The target, a fimbrial biogenesis chaperone from Citrobacter braakii (possibly one domain of it): QSHRALSEHKTLSISWSHYQPYDAYKSLQYKYSNNKLDIYNPSAYHVVFAGIALGKTDLTSKIDYIAPGEHKQIEVPASAGKTVQWAAINDYGGATKTETRTLQ

The starting binder, a minibinder of 88 residues: MARERYGPYQRTPEENKAFADAYLELRRLARENGEEAVISVFAGFFSYLLRARDEGDEEFFDVVREEAEAYAERTGAEPFAELILERV

Here is the predicted structure of the unmutated complex.
């Protein structure tokens, strides 16, 4: 029954490339001091992390999402490095491209 | 602001929050059941359910619901389908 209509709608086969990644995650701001990575979301949207790392230290288990206007801080030792890499979950459950930012 | 309403991709902050909250619950459930591979599939189903509901497209809503239930049955992931259907 439902299979016939589904193939026409392509629900499972709907290419997630039809959905533009929401770009709010690119606006995230990072500062590091005193063994804390501060993450700030200046956008009007919640950003769900697909992954985040500082240097080689994977921080993905330390944060789920960051709300509009929210600051979140993660304890990370200084030895982790200066490069943040992160990706978000787009509106349809896929991961965005990974962004890279080198901290000052 | 008006730019956000007319940008290349328009989802309201409220719809965005609903999706974010559902995604976190899917992630929690996946961690508890060891089935992380299905999170993105059910997040996709949820997005289409929200959109179909908001657009009043009852036929598409039913198609997506039935596919989510069928996928859950095929993969043994029924709690994930239940989770998204409760929240829409």
């Amino acid at each position: 029954q439902s299979h016939r209509a589904l193939s026409e709608h392509k629900t499972l086969s709907i290419s997630w490339s039809h959905y533009q990644p929401y770009d709010a995650y690119k606006s995230l701001q990072y500062k590091y001091s005193n063994n804390k990575l501060d993450i700030y979301n200046p956008s009007a949207y919640h950003v769900v992390f697909a992954g985040i790392a500082l240097g080689k230290t994977d921080l993905t288990s330390k944060i789920d999402y960051i709300a509009p206007g929210e600051h979140k801080q993660i304890e990370v030792p200084a030895s982790a490095g200066k490069t943040v890499q992160w990706a978000a979950i787009n509106d349809y459950g896929g991961a965005t491209k990974t962004e890279t930012r080198t901290l000052q | 602001m008006a730019r956000e309403r007319y940008g290349p991709y328009q989802r309201t902050p409220e719809e965005n929050k609903a999706f974010a909250d559902a995604y976190l619950e899917l992630r929690r459930l996946a961690r508890e059941n060891g089935e992380e591979a299905v999170i993105s599939v059910f997040a996709g189903f949820f997005s289409y359910l929200l959109r179909a509901r908001d657009e009043g497209d009852e036929e598409f809503f039913d198609v997506v619901r039935e596919e989510a239930e069928a996928y859950a049955e095929r993969t043994g992931a029924e709690p994930f389908a239940e989770l998204i259907l409760e929240r829409v």

The site consisted largely of target loops. The binder's first helix lay along target Y45, H46, V48, D64 and Y65 and reached across to I89, D91 and Y92. The loop preceding that helix also met target D91, while the second helix contacted target D91, Y92 and a stretch from L12 to Y19. All structures and outcomes described here were computed, and none was measured.

Each variant was compared with the parent sequence, meaning the best design up to that point. Swaps always refer to binder residues.

## Y9→R + V41→T

This pair of swaps improved predicted binding. Binder Y9, in the opening loop, had only grazed target D91 and Y92, and V41, in the second helix, had grazed target L12. Neither polar replacement made a lasting contact. The binder shifted, and its S47 lost contact with target Y92. These changes did not explain the gain, but the variant became the parent sequence.

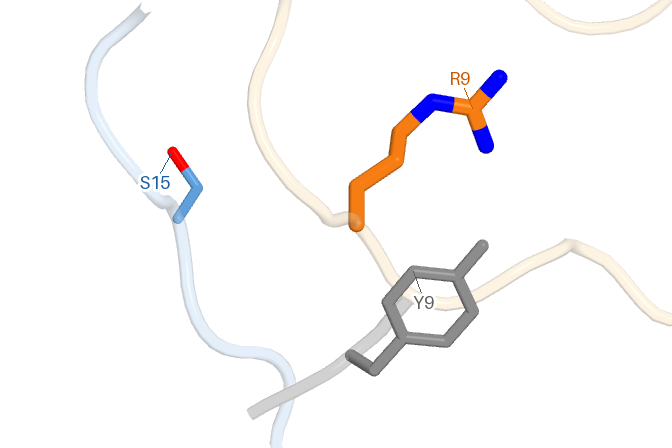
Y9→R near target S15, with the old binder laid onto the new pose; the old side chain is gray, the new one orange and the target blue. These views use one predicted model apiece and draw its polar contacts as dashes; some don't hold up in repeat predictions, and the text doesn't count them.

## T12→E

Predicted binding was weaker with T12→E. The binder's loop threonine had brushed target Y45, whereas glutamate found no stable partner and the binder moved. So small a loss of contact offered little explanation, and the threonine was retained.

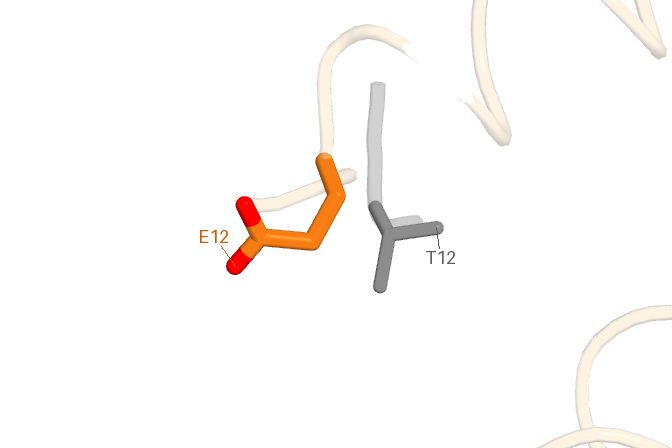
T12→E, with no target residue close enough to be drawn.

## R27→W + E67→K

Together these swaps greatly reduced predicted binding, and the variant could not be placed reliably on the target. Binder R27, in the first helix, had donated a hydrogen bond to the backbone of target F49 and formed a salt bridge with target D64. Tryptophan lacks arginine's charge and flexible reach. Since binder E67, in the third helix, had no persistent contact, R27→W was the likelier cause.

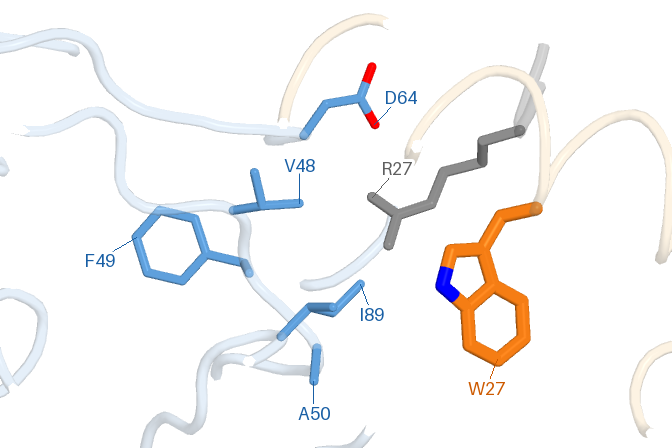
R27→W beside target V48, F49, A50, D64 and I89.

## R27→Q + F60→K

The combination gave much weaker predicted binding. The binder shifted, and its Q27 only skimmed target D64, making neither of arginine's bonds. Glutamine can donate hydrogen bonds, but it is neutral and may have been too short to reach the target backbone. Binder position 60, in the third helix, had no lasting contact before or after, although replacing phenylalanine with lysine could have disturbed the binder's own fold.

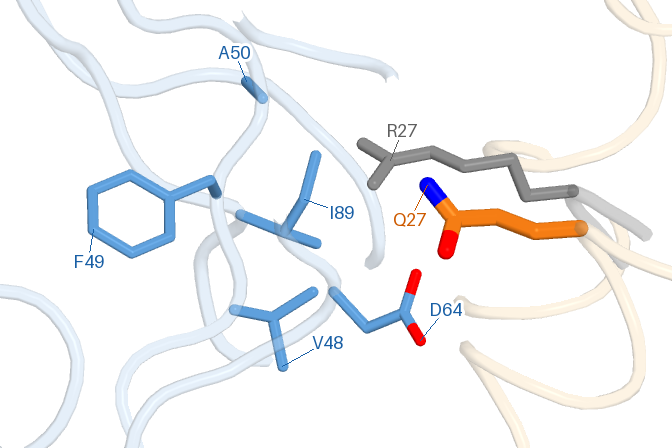
R27→Q beside target V48, F49, A50, D64 and I89.

## A20→I

Isoleucine at position 20 reduced predicted binding. Binder A20, in the first helix, had nestled against target H46 and Y65; I20 met H46 and V48 instead. The binder resettled, bringing its S47 against target Y92 and its F60 against target L12. However, binder N16 no longer rested on target H46, binder F19 left target I89, and binder D21 lost its hydrogen bond to target Y65. The branched side chain probably crowded a close approach that suited alanine.

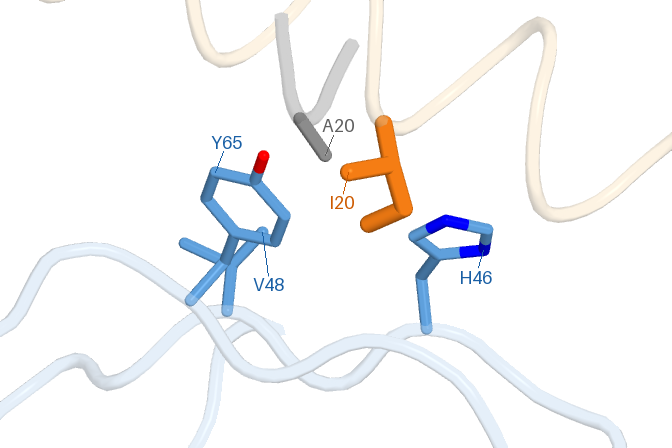
A20→I among target H46, V48 and Y65.

## Q10→L + F19→N

Predicted binding fell sharply with this pair, and no dependable model of the complex emerged. Binder Q10, in the loop, had formed a hydrogen bond with target Y45, which a leucine side chain cannot do. Binder F19, in the first helix, had rested against target I89 and D91, and the small, polar asparagine would cover that surface poorly. Either loss could have contributed.

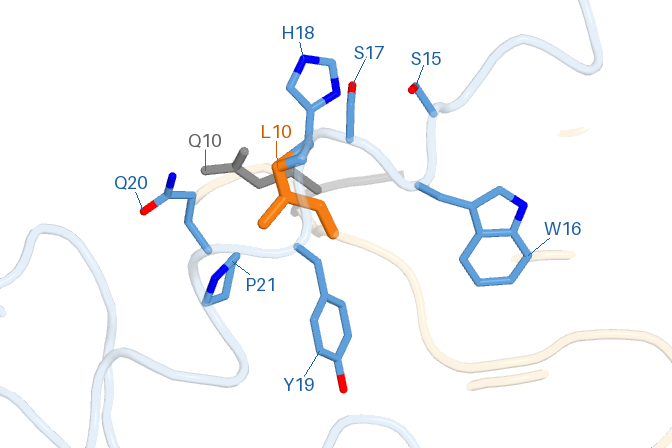
Q10→L near the target stretch from S15 to P21.

## Q10→P + G44→L

This variant showed stronger predicted binding and became the parent sequence. Binder G44, in the second helix, had scarcely reached target Y92, whereas L44 lay against both W16 and Y92 of the target. Binder P10 gave up the hydrogen bond to target Y45 and made no lasting contact. As the binder adjusted, its F19 gained target Y92, while its A20 and D21 lost target Y65.

Leucine plausibly helped by burying aromatic surface and by favoring a helix more than glycine does, though proline may also have stiffened the loop. The hydrogen bond from binder Q10 was evidently dispensable here, making F19→N the stronger suspect in the preceding variant.

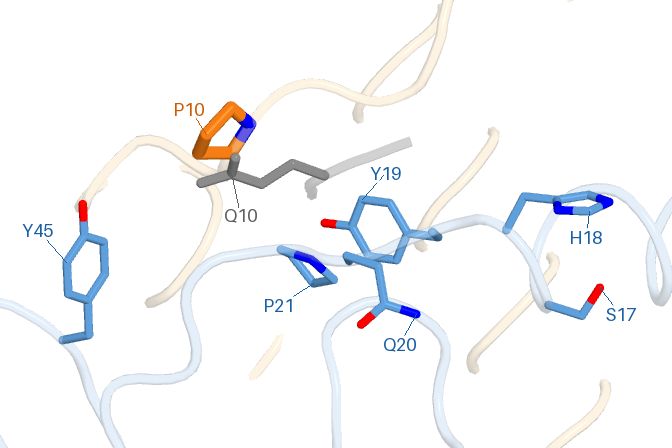
Q10→P near target Y45 and the stretch from S17 to P21.

## P13→L

The swap weakened predicted binding. Binder P13, at the start of the first helix, had leaned on target Y45, and leucine touched both A44 and Y45. In the altered arrangement, binder P10 reached target Y22 and binder A20 and D21 regained target Y65, but binder F19 left target Y92 and binder L24 left target V48. This exchange gave no clear reason for the decline. Proline often suits the first turn of a helix, so its rigidity may have mattered.

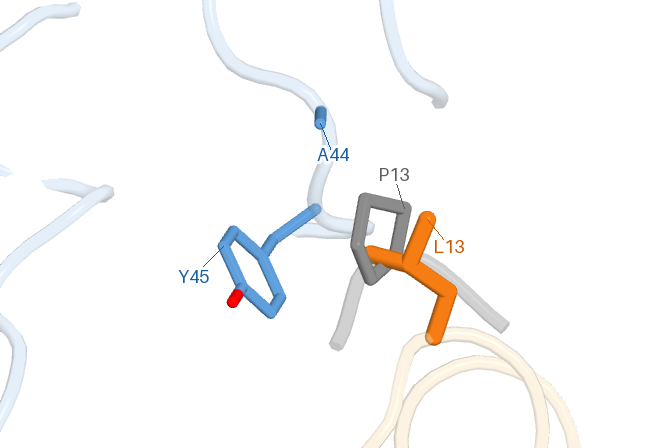
P13→L beside target A44 and Y45.

## K17→L + R27→A

Predicted binding was far weaker, and the binder's position became uncertain. Binder K17, in the first helix, had lain against target H46. Alanine at binder position 27 could supply neither the hydrogen bond to target F49 nor the salt bridge to target D64. Tryptophan, glutamine and alanine had now all accompanied large losses there, suggesting a need for arginine, although each had come with a second swap.

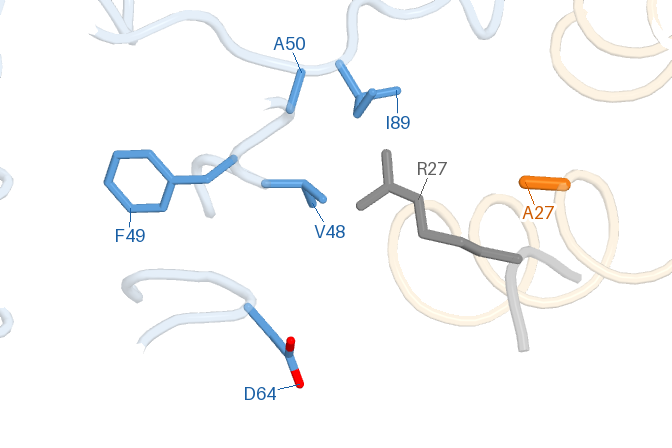
R27→A beside target V48, F49, A50, D64 and I89.

## F19→W + A43→S

A large reduction in predicted binding followed these swaps. Binder F19 had contacted target D91 and Y92, but the larger tryptophan lay against V48 and I89 instead. In the second helix, binder A43 had grazed target Y92 and G93, and serine grazed only G93. The displaced binder gained a backbone hydrogen bond from its R11 to target Y45 and a contact from its S40 to target G93. Tryptophan may have been too bulky for phenylalanine's place, though serine's share of the loss was unresolved.

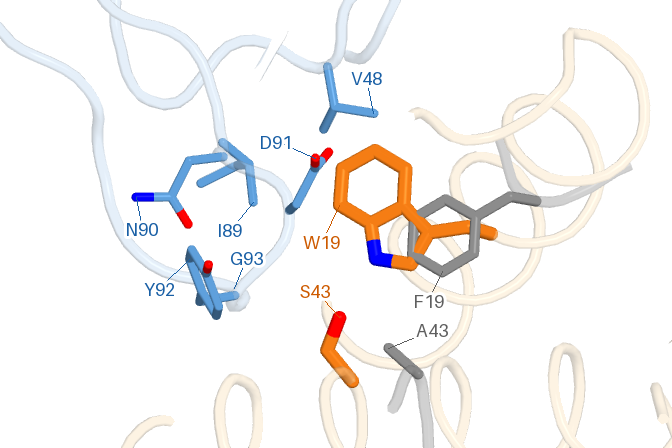
F19→W + A43→S beside target V48 and the loop from I89 to G93.

## K17→P

Proline at position 17 reduced predicted binding severely, leaving no trustworthy placement for the binder. Besides removing the long side chain that lay against target H46, it removed a backbone NH and restricted the backbone's geometry. It probably distorted the first helix just where neighboring binder residues N16 and A20 met the target.

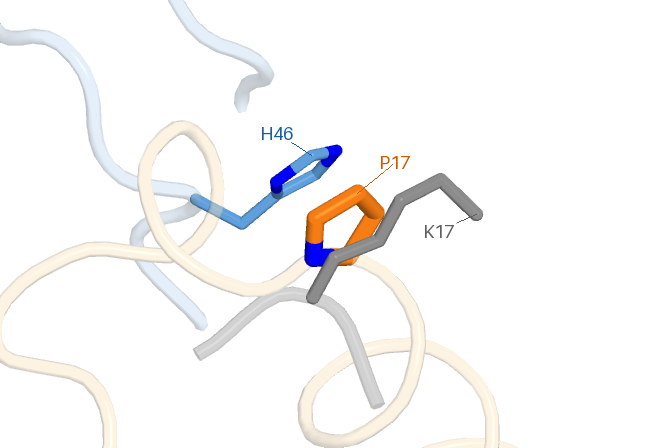
K17→P near target H46, with the variant laid onto the earlier design's pose.

## N16→L

Predicted binding was much weaker with leucine, and the complex could not be modelled with confidence. Binder N16, in the first helix, had fitted against target Y45 and H46 while forming a hydrogen bond to the H46 backbone. Leucine has a similar shape but no amide, so it would probably have covered a polar backbone group without satisfying it.

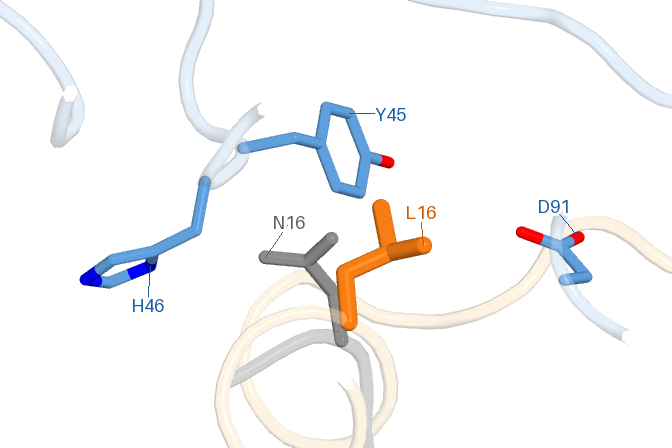
N16→L near target Y45, H46 and D91, with the variant laid onto the earlier design's pose.

## R11→K + Y48→W

These swaps left predicted binding essentially unchanged. In the binder's loop, K11 preserved arginine's close contact and salt bridge with target D91. In the second helix, Y48 had rested on target L12 and W16, whereas W48 rested on target I14. A shift restored the contacts of binder A20 and D21 with target Y65, but separated binder F19 from target Y92 and binder L24 from target V48. Conserving charge and aromatic character appeared tolerable, and the parent sequence was kept.

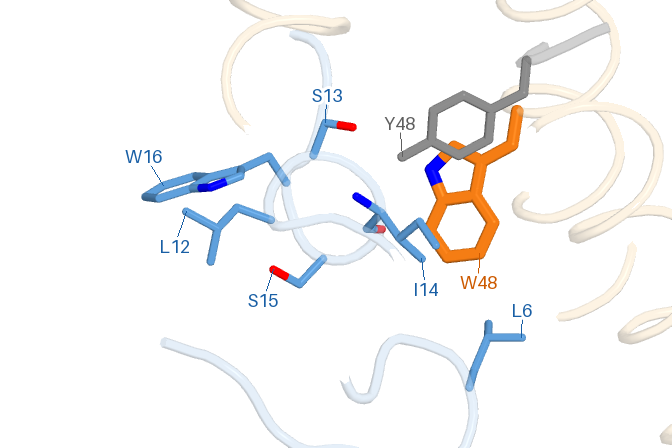
Y48→W near target L6 and the stretch from L12 to W16.

## A20→G + A43→L

The variant had greatly reduced predicted binding and no well-defined position on the target. Glycine removed the methyl group that binder A20 had set against target H46, and may have loosened the helix. Leucine added bulk where binder A43 had lightly touched target Y92 and G93, possibly crowding that loop. The two effects could not be separated.

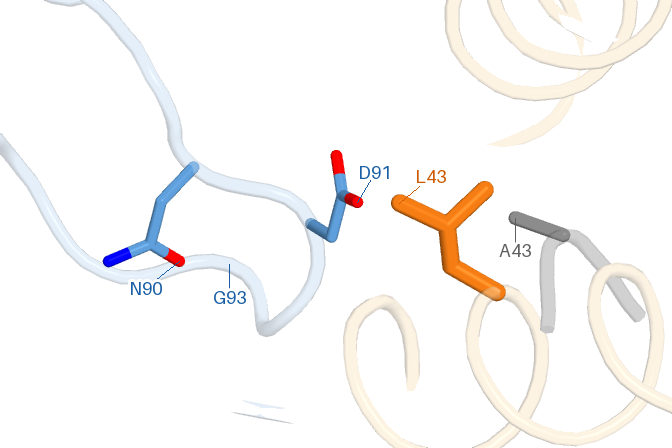
A43→L beside target N90, D91 and G93.

## N16→I

With isoleucine at position 16, predicted binding dropped steeply and no reliable complex was obtained. Like leucine, it could not reproduce the binder asparagine's hydrogen bond to the backbone of target H46. The same result from two different hydrophobic shapes, each introduced alone, pointed to the amide as the important feature.

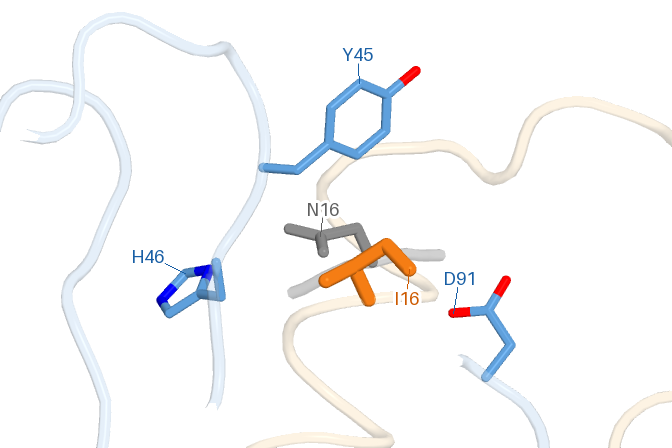
N16→I near target Y45, H46 and D91.

## R11→L

Leucine at position 11 improved predicted binding, and the swap was carried forward. Binder R11 had formed a salt bridge with target D91; L11 stayed against that residue and bonded to it through a backbone hydrogen bond instead. The binder repositioned, setting its P8 against target Y92 and returning its A20 and D21 to target Y65. Binder F19 lost target Y92, binder L24 lost target V48, and binder R27 lost its salt bridge to target D64.

The shorter side chain may have let the loop settle more snugly. Neither salt bridge was indispensable in the model, which suggested that binder R27 mattered chiefly for its surviving hydrogen bond to the target F49 backbone.

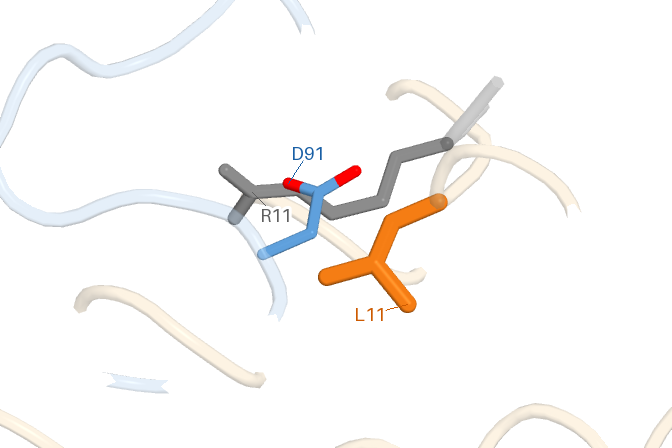
R11→L beside target D91, with the old binder laid onto the new pose.

## K17→R

Predicted binding stayed about the same. Binder R17 lay against target H46 as lysine had, presumably because both offer a long, flexible side chain compatible with a helix. The parent sequence kept its lysine.

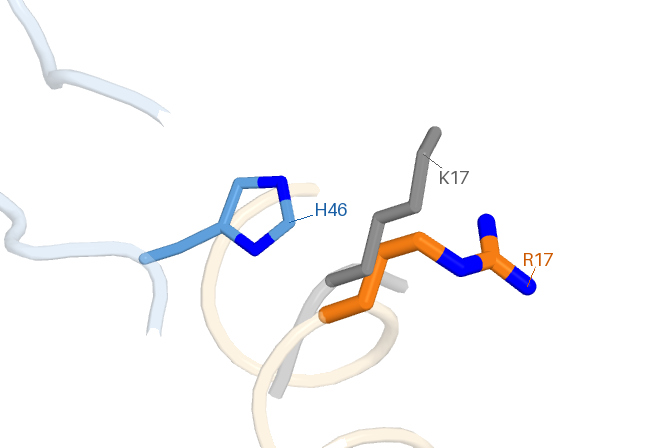
K17→R beside target H46.

## The final design and its site

The best design carried Y9→R + Q10→P + R11→L + V41→T + G44→L. Its interface was modelled with confidence, and its predicted binding was far stronger than that of the starting binder.

Its sequence was: MARERYGPRPLTPEENKAFADAYLELRRLARENGEEAVISTFALFFSYLLRARDEGDEEFFDVVREEAEAYAERTGAEPFAELILERV

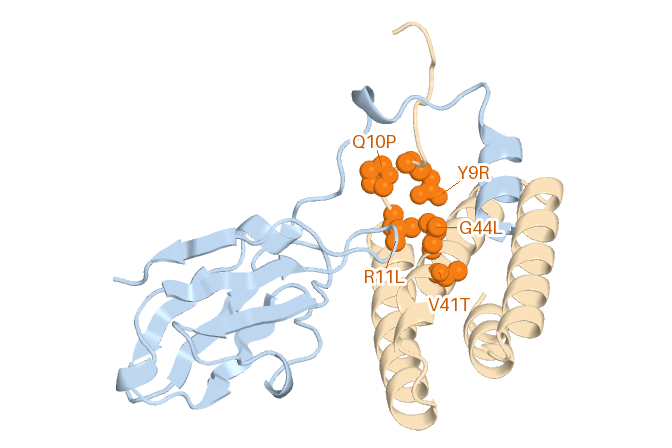
The final complex, with the target pale blue, the binder pale orange and the side chains that differ from the start shown as orange spheres.

The predictions favored a first helix that lay close to the target and bonded to its loop backbones. The clearest preference was for asparagine at binder position 16, reaching the backbone of target H46. Arginine at position 27, reaching the backbone of target F49, was also favored, though only on evidence from paired swaps. Around these, the preferred binder residues were proline at 13 against target Y45, lysine or arginine at 17 against target H46, a small alanine at 20 against target H46 and Y65, and probably phenylalanine at 19 against target I89 and D91.

At the target's D91–Y92 loop, the predictions favored close contact and backbone hydrogen bonds over a salt bridge. Binder P8, L11 and S47 supplied those bonds, while L44 lay against target H3 and Y92, and alanine remained the safest choice at 43. The final model also placed binder Y23 against target V48 and I89, D21 and L24 against target Y65, and E67 and R74 in hydrogen bonds with target S2, although no swap tested these contacts individually.

The predictions argued against hydrophobic replacements for binder N16, proline at 17, added bulk at 20, leucine at 13 and glutamate at 12. Less conclusively, they also argued against replacing R27, F19 or A43.